# Design review: a minibinder against YchF

The target was the bacterial ribosome-binding ATPase YchF, possibly a single domain of it.

Target sequence: MLGLISFLTAGEPEVRAWTIRRGTHAVDAAGAIHSDIRRGFIRAETVSYDHFREAGNMAKAKEKGWVRLEGKDYVVQDGDMLLFRFNV

Starting binder sequence: METRLEEIRRLARELYGDNWSLFADPEKVVLVLKEADGYSILFVVQADPETGITYEDALQRAIDVLKRLQ

In silico complex, binder last:
Amino acid sequence: MLGLISFLTAGEPEVRAWTIRRGTHAVDAAGAIHSDIRRGFIRAETVSYDHFREAGNMAKAKEKGWVRLEGKDYVVQDGDMLLFRFNV
Amino acid sequence: METRLEEIRRLARELYGDNWSLFADPEKVVLVLKEADGYSILFVVQADPETGITYEDALQRAIDVLKRLQ
């Protein structure tokens, strides 16, 4: 392992994986998608990989109470599903 | 002649009015939608060398998605 992990985003048309270094904070993970998302970061709505697999989608995970509201200093875990909220 | 990016902007306006924005870098575009509590990502347009999808292919796929949402 090269010290890399992946996080997932749900969007059209499909779930997408993003590669980051282990130890990356959520705000910097947002920057991997686009610097403007890092700049405007509000929070990352987060579901663990295991909970996302069980739920099947974000709506189901929310229904089960598995969505966590994480701040910019949250250290992203391998397989996390992140839904970023941000200012434009 | 309208570029693919111009078409995405036009379709986004038709679908979402003023409740969207677009972050454009060289060969990467992120369409974001205004929600009650900030913006969220609708889609990311970027080449994918692993599947052979070019940036222009990804732009066309985004256009196709937006047309289906109309």
């Amino acid at each position: 392992m090269l010290g890399l992990i992946s996080f997932l985003t749900a969007g059209e048309p499909e779930v997408r994986a993003w590669t980051i270094r282990r130890g990356t904070h959520a705000v910097d993970a947002a920057g991997a998608i686009h610097s403007d998302i890092r700049r405007g970061f509000i929070r990352a709505e987060t579901v663990s990989y295991d909970h996302f697999r069980e739920a099947g989608n974000m709506a189901k995970a929310k229904e089960k109470g598995w969505v966590r509201l994480e701040g910019k200093d949250y250290v992203v875990q391998d397989g996390d599903m992140l839904l970023f909220r941000f200012n434009v | 002649m309208e570029t693919r990016l111009e078409e995405i902007r036009r379709l986004a306006r038709e679908l979402y009015g003023d409740n969207w924005s677009l972050f454009a870098d060289p060969e990467k575009v992120v369409l974001v939608l205004k929600e009650a509590d900030g913006y969220s990502i609708l889609f990311v347009v970027q080449a994918d060398p692993e599947t052979g999808i070019t940036y222009e292919d990804a732009l066309q796929r985004a256009i196709d998605v937006l047309k289906r949402l109309q």

All structures here were generated by models, and all effects on binding were predicted from them rather than measured.

## 1. G38E

G38E, compared with the starting design, was predicted to enhance affinity. The glycine, in the binder's third strand, had only grazed target I42 and F86. Glutamate lay against target I42 and R85, formed salt bridges with target R43 and R85, and added a backbone hydrogen bond to the latter. Binder D37 and E35 gave up their bridges to those arginines, so the benefit probably came from combining charge pairing with closer packing. This variant became the template for further changes.

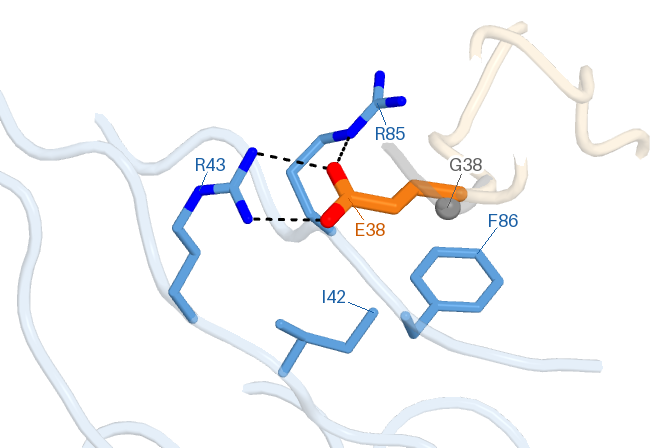
G38E, with the old side chain in gray, the new one in orange, and target I42, R43, R85 and F86 in blue. These views use one predicted model apiece and draw its polar contacts as dashes; the text counts only contacts that most of the models share.

## 2. S21Q, E38T, L69H

With the template as the baseline, S21Q, E38T and L69H kept predicted affinity about level. T38 lost both salt bridges but retained the packing and hydrogen-bonded to target R85, which paired with binder E35 again. Q21 settled against target V88, while H69 only brushed target E12. These additions may have offset the missing charge. The template was kept.

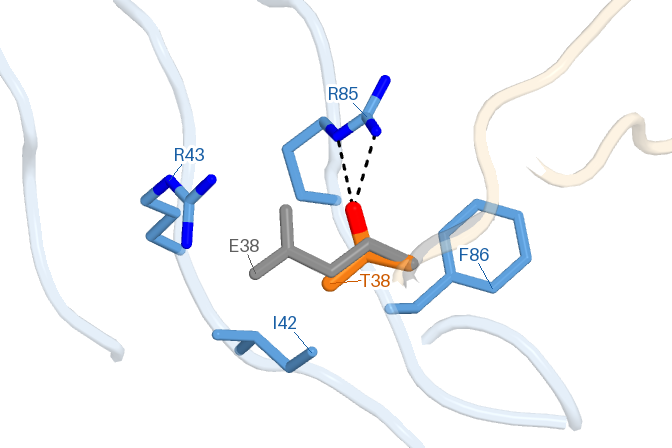
E38T beside target I42, R43, R85 and F86.

## 3. F23L, A24I, Q46M

After F23L, A24I and Q46M, the binder showed a predicted gain in affinity over the template. In the first strand, L23 kept the phenylalanine's contacts with target H34, D36, I37 and V88 but not F86, and I24 scarcely reached target H34. Loop position 46 traded a hydrogen bond to target R16 for packing against both R16 and W18, while binder L42 lost its backbone bond to target E12. Methionine's fit to a tryptophan ring and an arginine stem was a plausible cause, though not isolated. All three changes were carried forward.

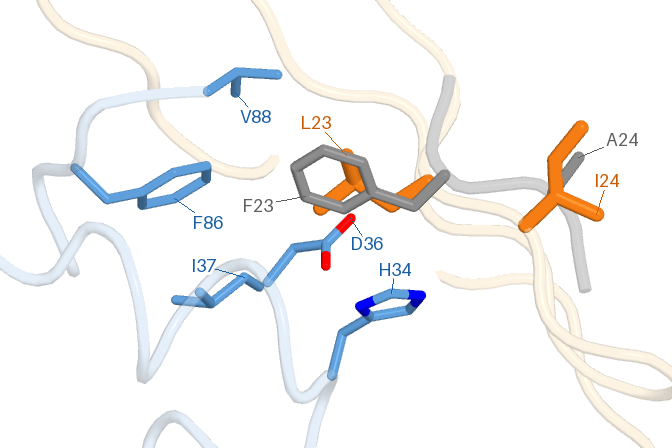
F23L and A24I near target H34, D36, I37, F86 and V88.

## 4. D25H, Y39L, F43N

With D25H, Y39L and F43N, binding was expected to be far poorer than the template's. D25 had hydrogen-bonded to target H34, F43 had rested on target E14, and Y39 had paired backbones with target F86 while covering F86 and V88. The variant could not be placed reliably on the target, so its contacts offered no explanation. The changes were dropped.

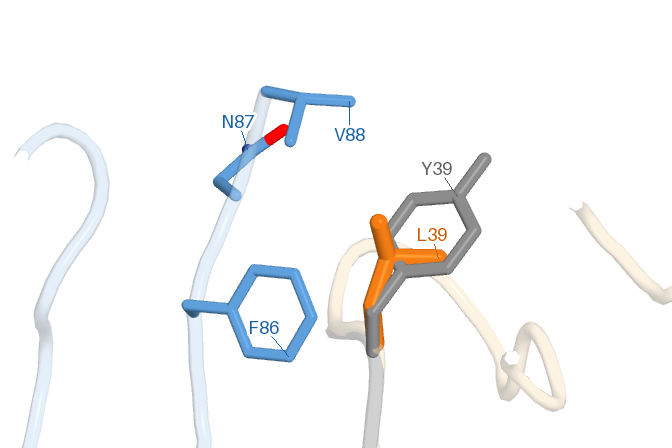
Y39L with target F86, N87 and V88.

## 5. V32A

V32A was predicted to preserve the template's affinity. Alanine, in the second strand, still met target F86, while binder L23 gained contact with that ring and binder S21 with target V88. The neighbors apparently compensated for the smaller side chain. The template retained valine.

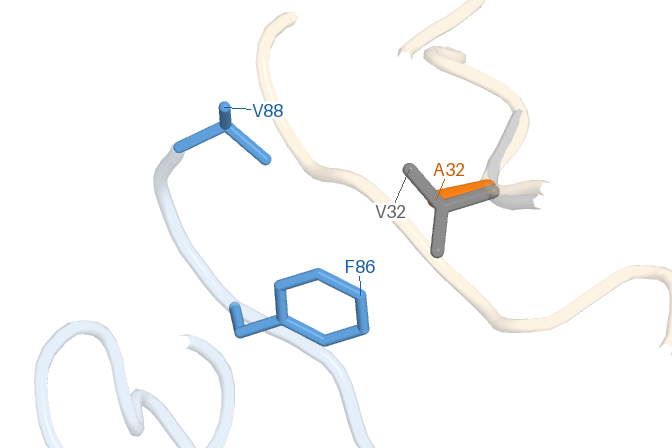
V32A near target F86 and V88.

## 6. D37G

Against the template, D37G left computed affinity near baseline. Aspartate and glycine alike made only glancing contact with target N87. This loop residue had already lost its salt bridge when E38 arrived, which may explain why its side chain was dispensable. The change was not adopted.

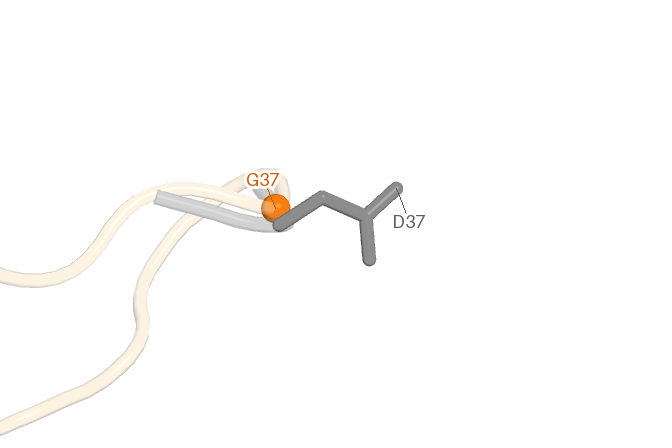
D37G, with no target residue near enough to be drawn.

## 7. D37H, E38D, Y39L

After D37H, E38D and Y39L, the binder showed a large predicted loss in affinity relative to the template. H37 stayed peripheral. The shorter D38 kept both salt bridges but no longer reached target I42, and L39 kept the tyrosine's contacts and added target N87. Binder L23 slipped off target I37, and binder E35 exchanged its backbone bond to target R85 for a salt bridge. Thinner hydrophobic packing may have contributed, but the contacts hardly explained so large a drop. The template stood.

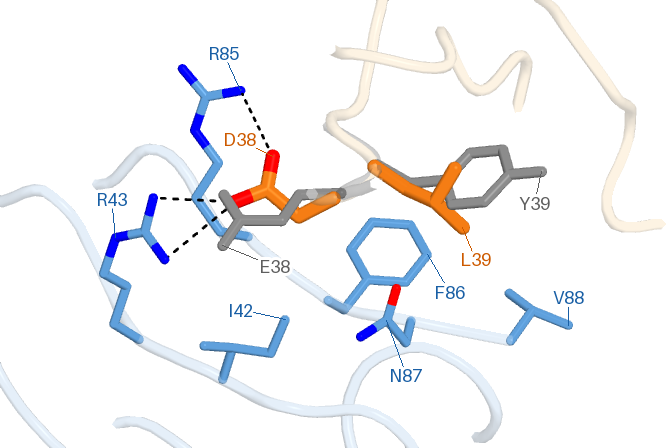
Y39L and E38D among target I42, R43, R85, F86, N87 and V88.

## 8. A36G, L42F, F43S

With A36G, L42F and F43S, binding was expected to be better than the template's. In the third strand, L42 had leaned on target P13 and F43 on target E14. Now F42 packed against target E12 and restored the backbone pairing with it, S43 hydrogen-bonded to the same residue's backbone, and binder V65 also closed onto it. Position 36 made no lasting contact in either form. A closer fit to this target loop seemed the likeliest reason, and all three changes entered the template.

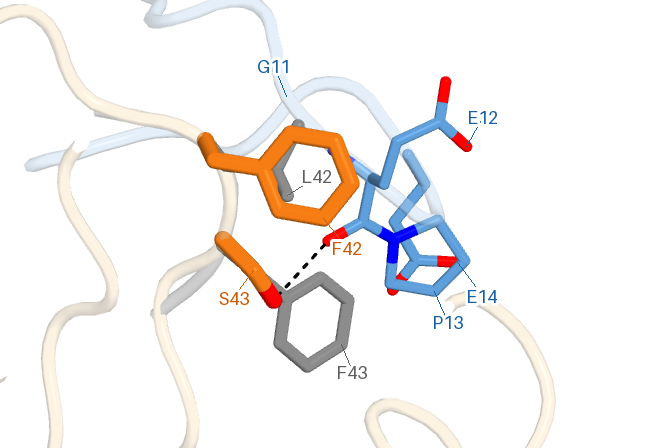
L42F and F43S along target G11, E12, P13 and E14.

## 9. L23I, E38I, S43R

L23I, E38I and S43R, compared with the template, were predicted to reduce affinity sharply. L23 had covered target H34, D36 and I37, E38 had paired with target R43, and S43 had bonded to the backbone of target E12. No dependable bound structure emerged. Removing an acid beside target arginines, or crowding the serine's site, could each have hurt. None of the changes was kept.

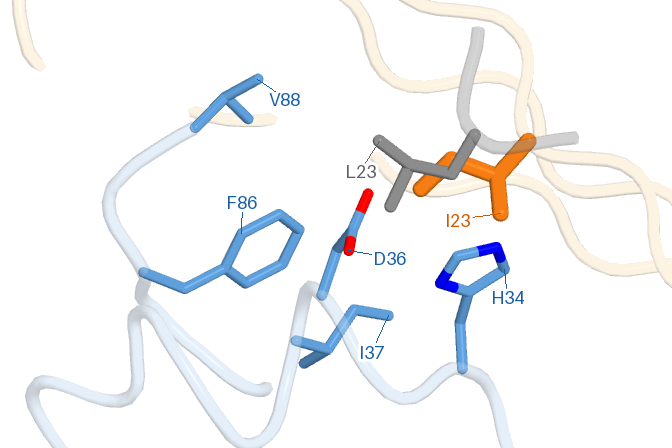
L23I overlaid on the template's pose, with target H34, D36, I37, F86 and V88.

## 10. V44Y, M46W, D48Y

With the template as the baseline, V44Y, M46W and D48Y greatly lowered predicted affinity. Y44 and W46 stayed on target R16 and W18, and Y44 also reached target T9 and G11. Y48 replaced an acid lying close to target E14 and hydrogen-bonded to target R16. Elsewhere, however, binder D25 and V30 lost hold of target H34, which gained only binder K28. The bulky rings may have levered the binder away from that histidine. The template was unchanged.

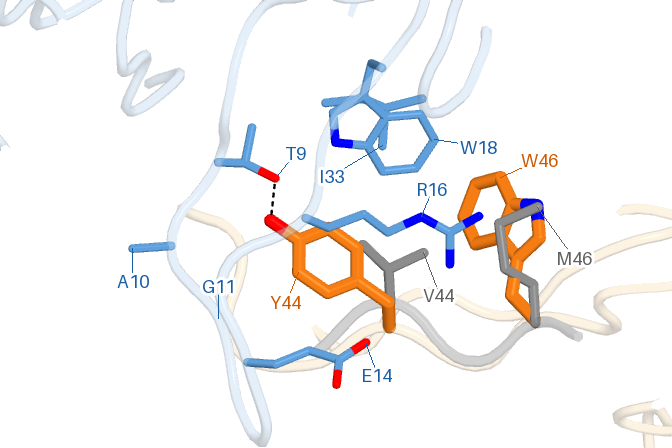
V44Y and M46W near target T9, G11, R16 and W18.

## 11. K28I, F42N, M46Q

After K28I, F42N and M46Q, modelled affinity fell far below the template's. Isoleucine could not replace the lysine's hydrogen bond to the backbone of target I33. N42 kept its backbone pairing with target E12 but lost the packing, and binder S43 and V65 let go of that residue too. Q46 went back to hydrogen-bonding target R16 instead of covering R16 and W18. With several sites disturbed together, no single change could be blamed, and all were discarded.

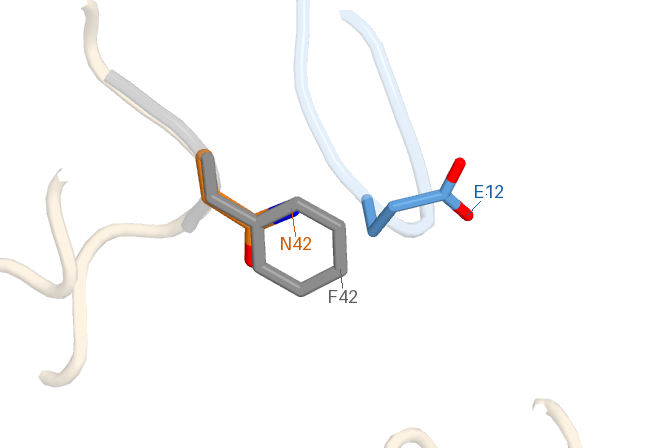
F42N beside target E12.

## 12. S40D

With S40D alone, binding was expected to be far poorer than the template's. The serine, midway along the third strand, had nestled against target R85 and hydrogen-bonded to it. An acid might seem suited to that arginine, yet the variant had no reliable placement. Possibly the site was too enclosed for a carboxylate, which is costly to strip of water. Serine stayed.

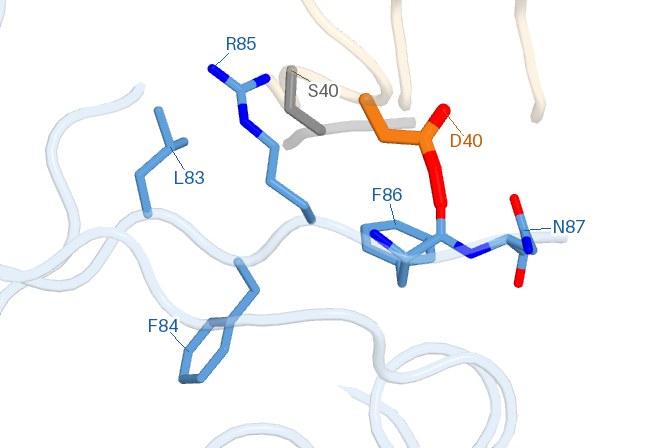
S40D facing target L83, F84, R85, F86 and N87.

## 13. D25L, K28I, Y39L

D25L, K28I and Y39L were predicted to reduce affinity greatly from the template's level. They removed the side chains that had hydrogen-bonded to target H34 and the backbone of target I33, along with the ring lying on target F86 and V88. Aliphatic side chains cannot supply such bonds, but the modelled complex was too uncertain to show what happened instead. The variant was set aside.

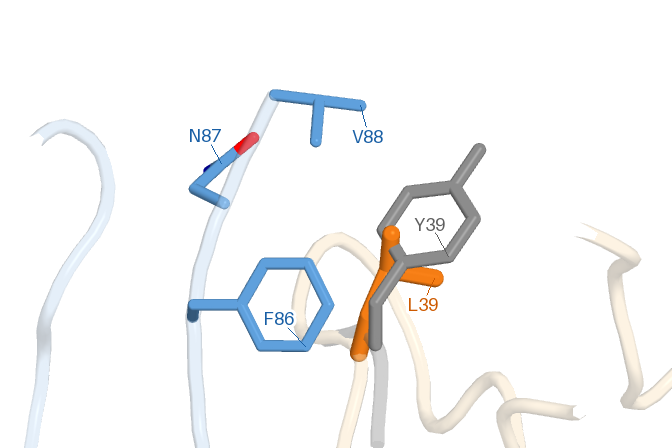
Y39L next to target F86, N87 and V88.

## 14. K28E, D37N, E38D

Relative to the template, K28E, D37N and E38D lowered computed affinity steeply, and no trustworthy pose was found. Glutamate could not donate the lysine's hydrogen bond to target I33, and aspartate at 38 had earlier fallen short of target I42. Either seemed a likelier cause than D37N, since that position had tolerated glycine. The template remained in place.

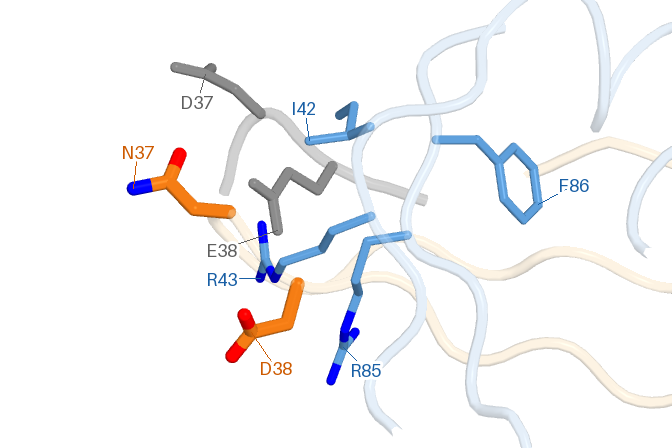
E38D and D37N overlaid on the template's pose, with target I42, R43, R85 and F86.

## 15. A47P

After A47P, the binder showed approximate parity with the template in predicted affinity. Alanine had only skimmed target R16, and proline made no consistent contact. The loop seemed to accept a more rigid residue where little was at stake. Proline was not carried forward.

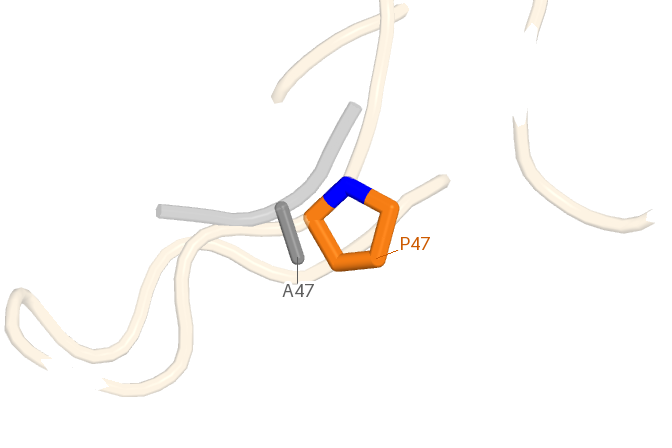
A47P, with no target residue within drawing range.

## 16. L23I, S40A, F42L

With L23I, S40A and F42L, binding was expected to be poorer than the template's. I23 held target H34 and D36 but lost I37, and A40 touched target R85 without the serine's hydrogen bond. L42 kept both the packing and the backbone pairing with target E12. Binder V30 also left target H34, and binder V44 left target R16. Several small losses may have added up, and the template was retained.

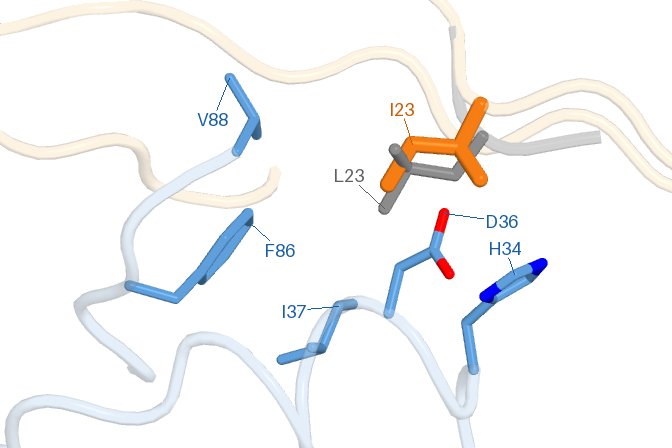
L23I near target H34, D36, I37, F86 and V88.

## 17. S21A, V44D, A47F

S21A, V44D and A47F, compared with the template, were predicted to reduce affinity severely. Positions 21 and 47 had little contact before or after. V44 had sat against target R16 and W18, whereas aspartate hardly reached them. Binder R61 also lost its salt bridge to target E14, though binder K28 gained packing on target I33. A charge beside the tryptophan and the acidic target loop was the most plausible cause, but was not tested alone. The changes were rejected.

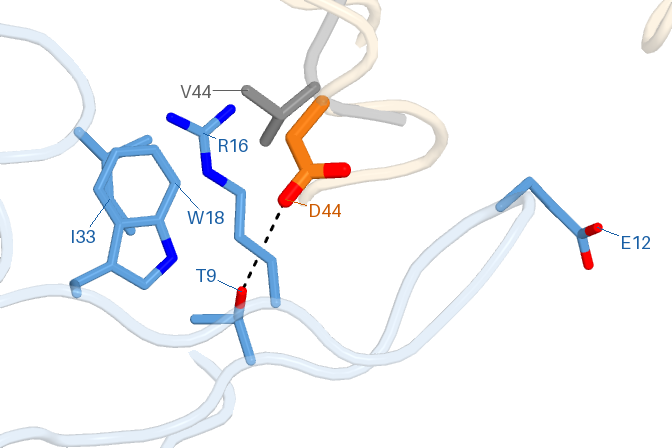
V44D among target T9, E12, R16, W18 and I33.

## 18. S40L, A47Q, V65D

Against the template, S40L, A47Q and V65D lowered predicted affinity by a wide margin, leaving no credible pose. Leucine may have been too large for the serine's place by target R85. V65, in the second helix, had rested on target E12 and P13, where aspartate would risk charge repulsion. A47 had made little contact. The template carried on unaltered.

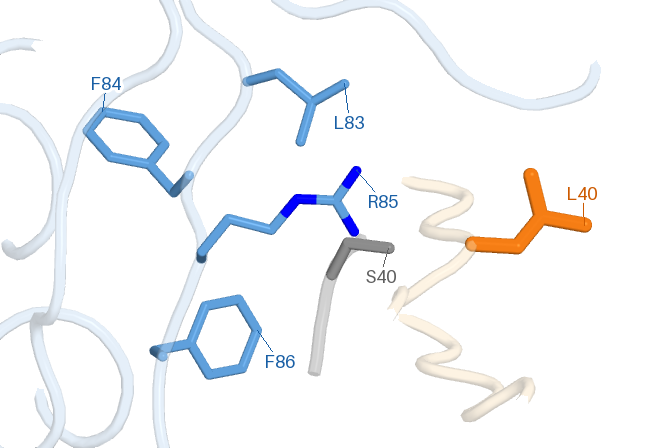
S40L overlaid on the template's pose, with target L83, F84, R85 and F86.

## 19. S40T

After S40T, predicted affinity was roughly on a par with the template's. Threonine lost the serine's hydrogen bond and packing with target R85 and only lightly touched target L83 through F86. That bond therefore seemed dispensable, and small size and lack of charge better explained the results at this position. The template kept serine.

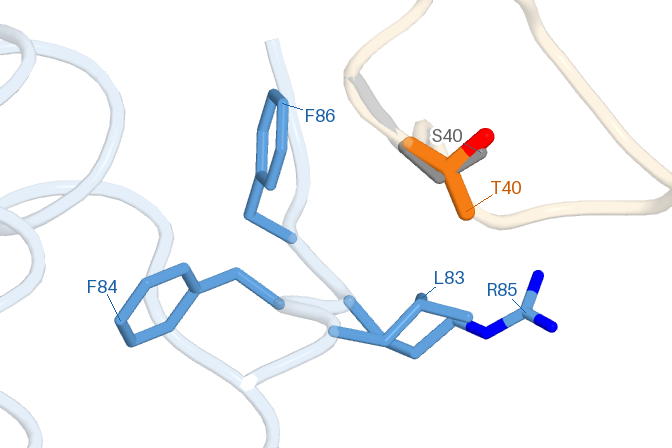
S40T facing target L83, F84, R85 and F86.

## The resulting design

The best design was variant 8, which carried F23L, A24I, A36G, G38E, L42F, F43S and Q46M and was predicted to bind far better than the start, with a confidently modelled interface.

Final sequence: METRLEEIRRLARELYGDNWSLLIDPEKVVLVLKEGDEYSIFSVVMADPETGITYEDALQRAIDVLKRLQ

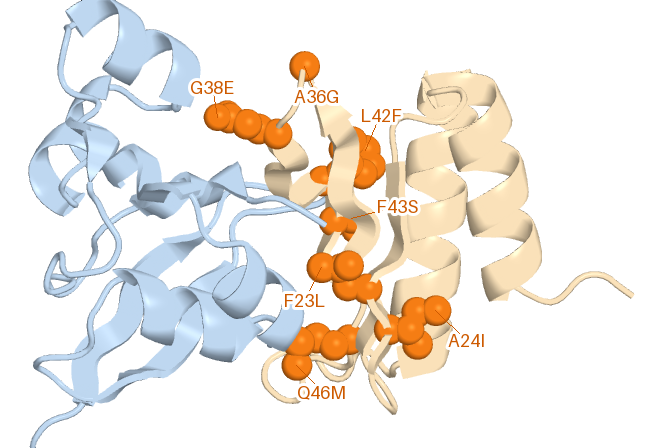
The whole final complex, with the target in pale blue, the binder in pale orange and the side chains that differ from the start as orange spheres.

## What the predictions favored

The binder's third strand carried the interface, pairing its backbone with target F86 at position 39 and target E12 at position 42. Along it, the predictions favored glutamate at 38, long enough to reach both target I42 and R43, and a small, uncharged residue at 40. Both preferences had support from single changes. Grouped changes pointed to tyrosine at 39, phenylalanine at 42 with serine at 43, and moderately sized hydrophobic side chains at 44 and 46 against target R16 and W18. Binder I41, never varied, lay on target I33, I37 and F86.

Around that strand, the favored arrangement kept binder L23, D25 and V30 on target H34, with binder K28 donating a hydrogen bond to the backbone of target I33. Binder R61 and V65 met the target loop from E12 to E14. Binder positions 32, 37 and 47 each tolerated a substitution.

The clearest thing to avoid was aspartate at 40. Predicted losses also accompanied every variant with Y39L, E38D or L23I, a replacement of D25 or K28, an acid at 44 or 65, or aromatic rings at 44, 46 and 48 together, although none of those changes was tested alone.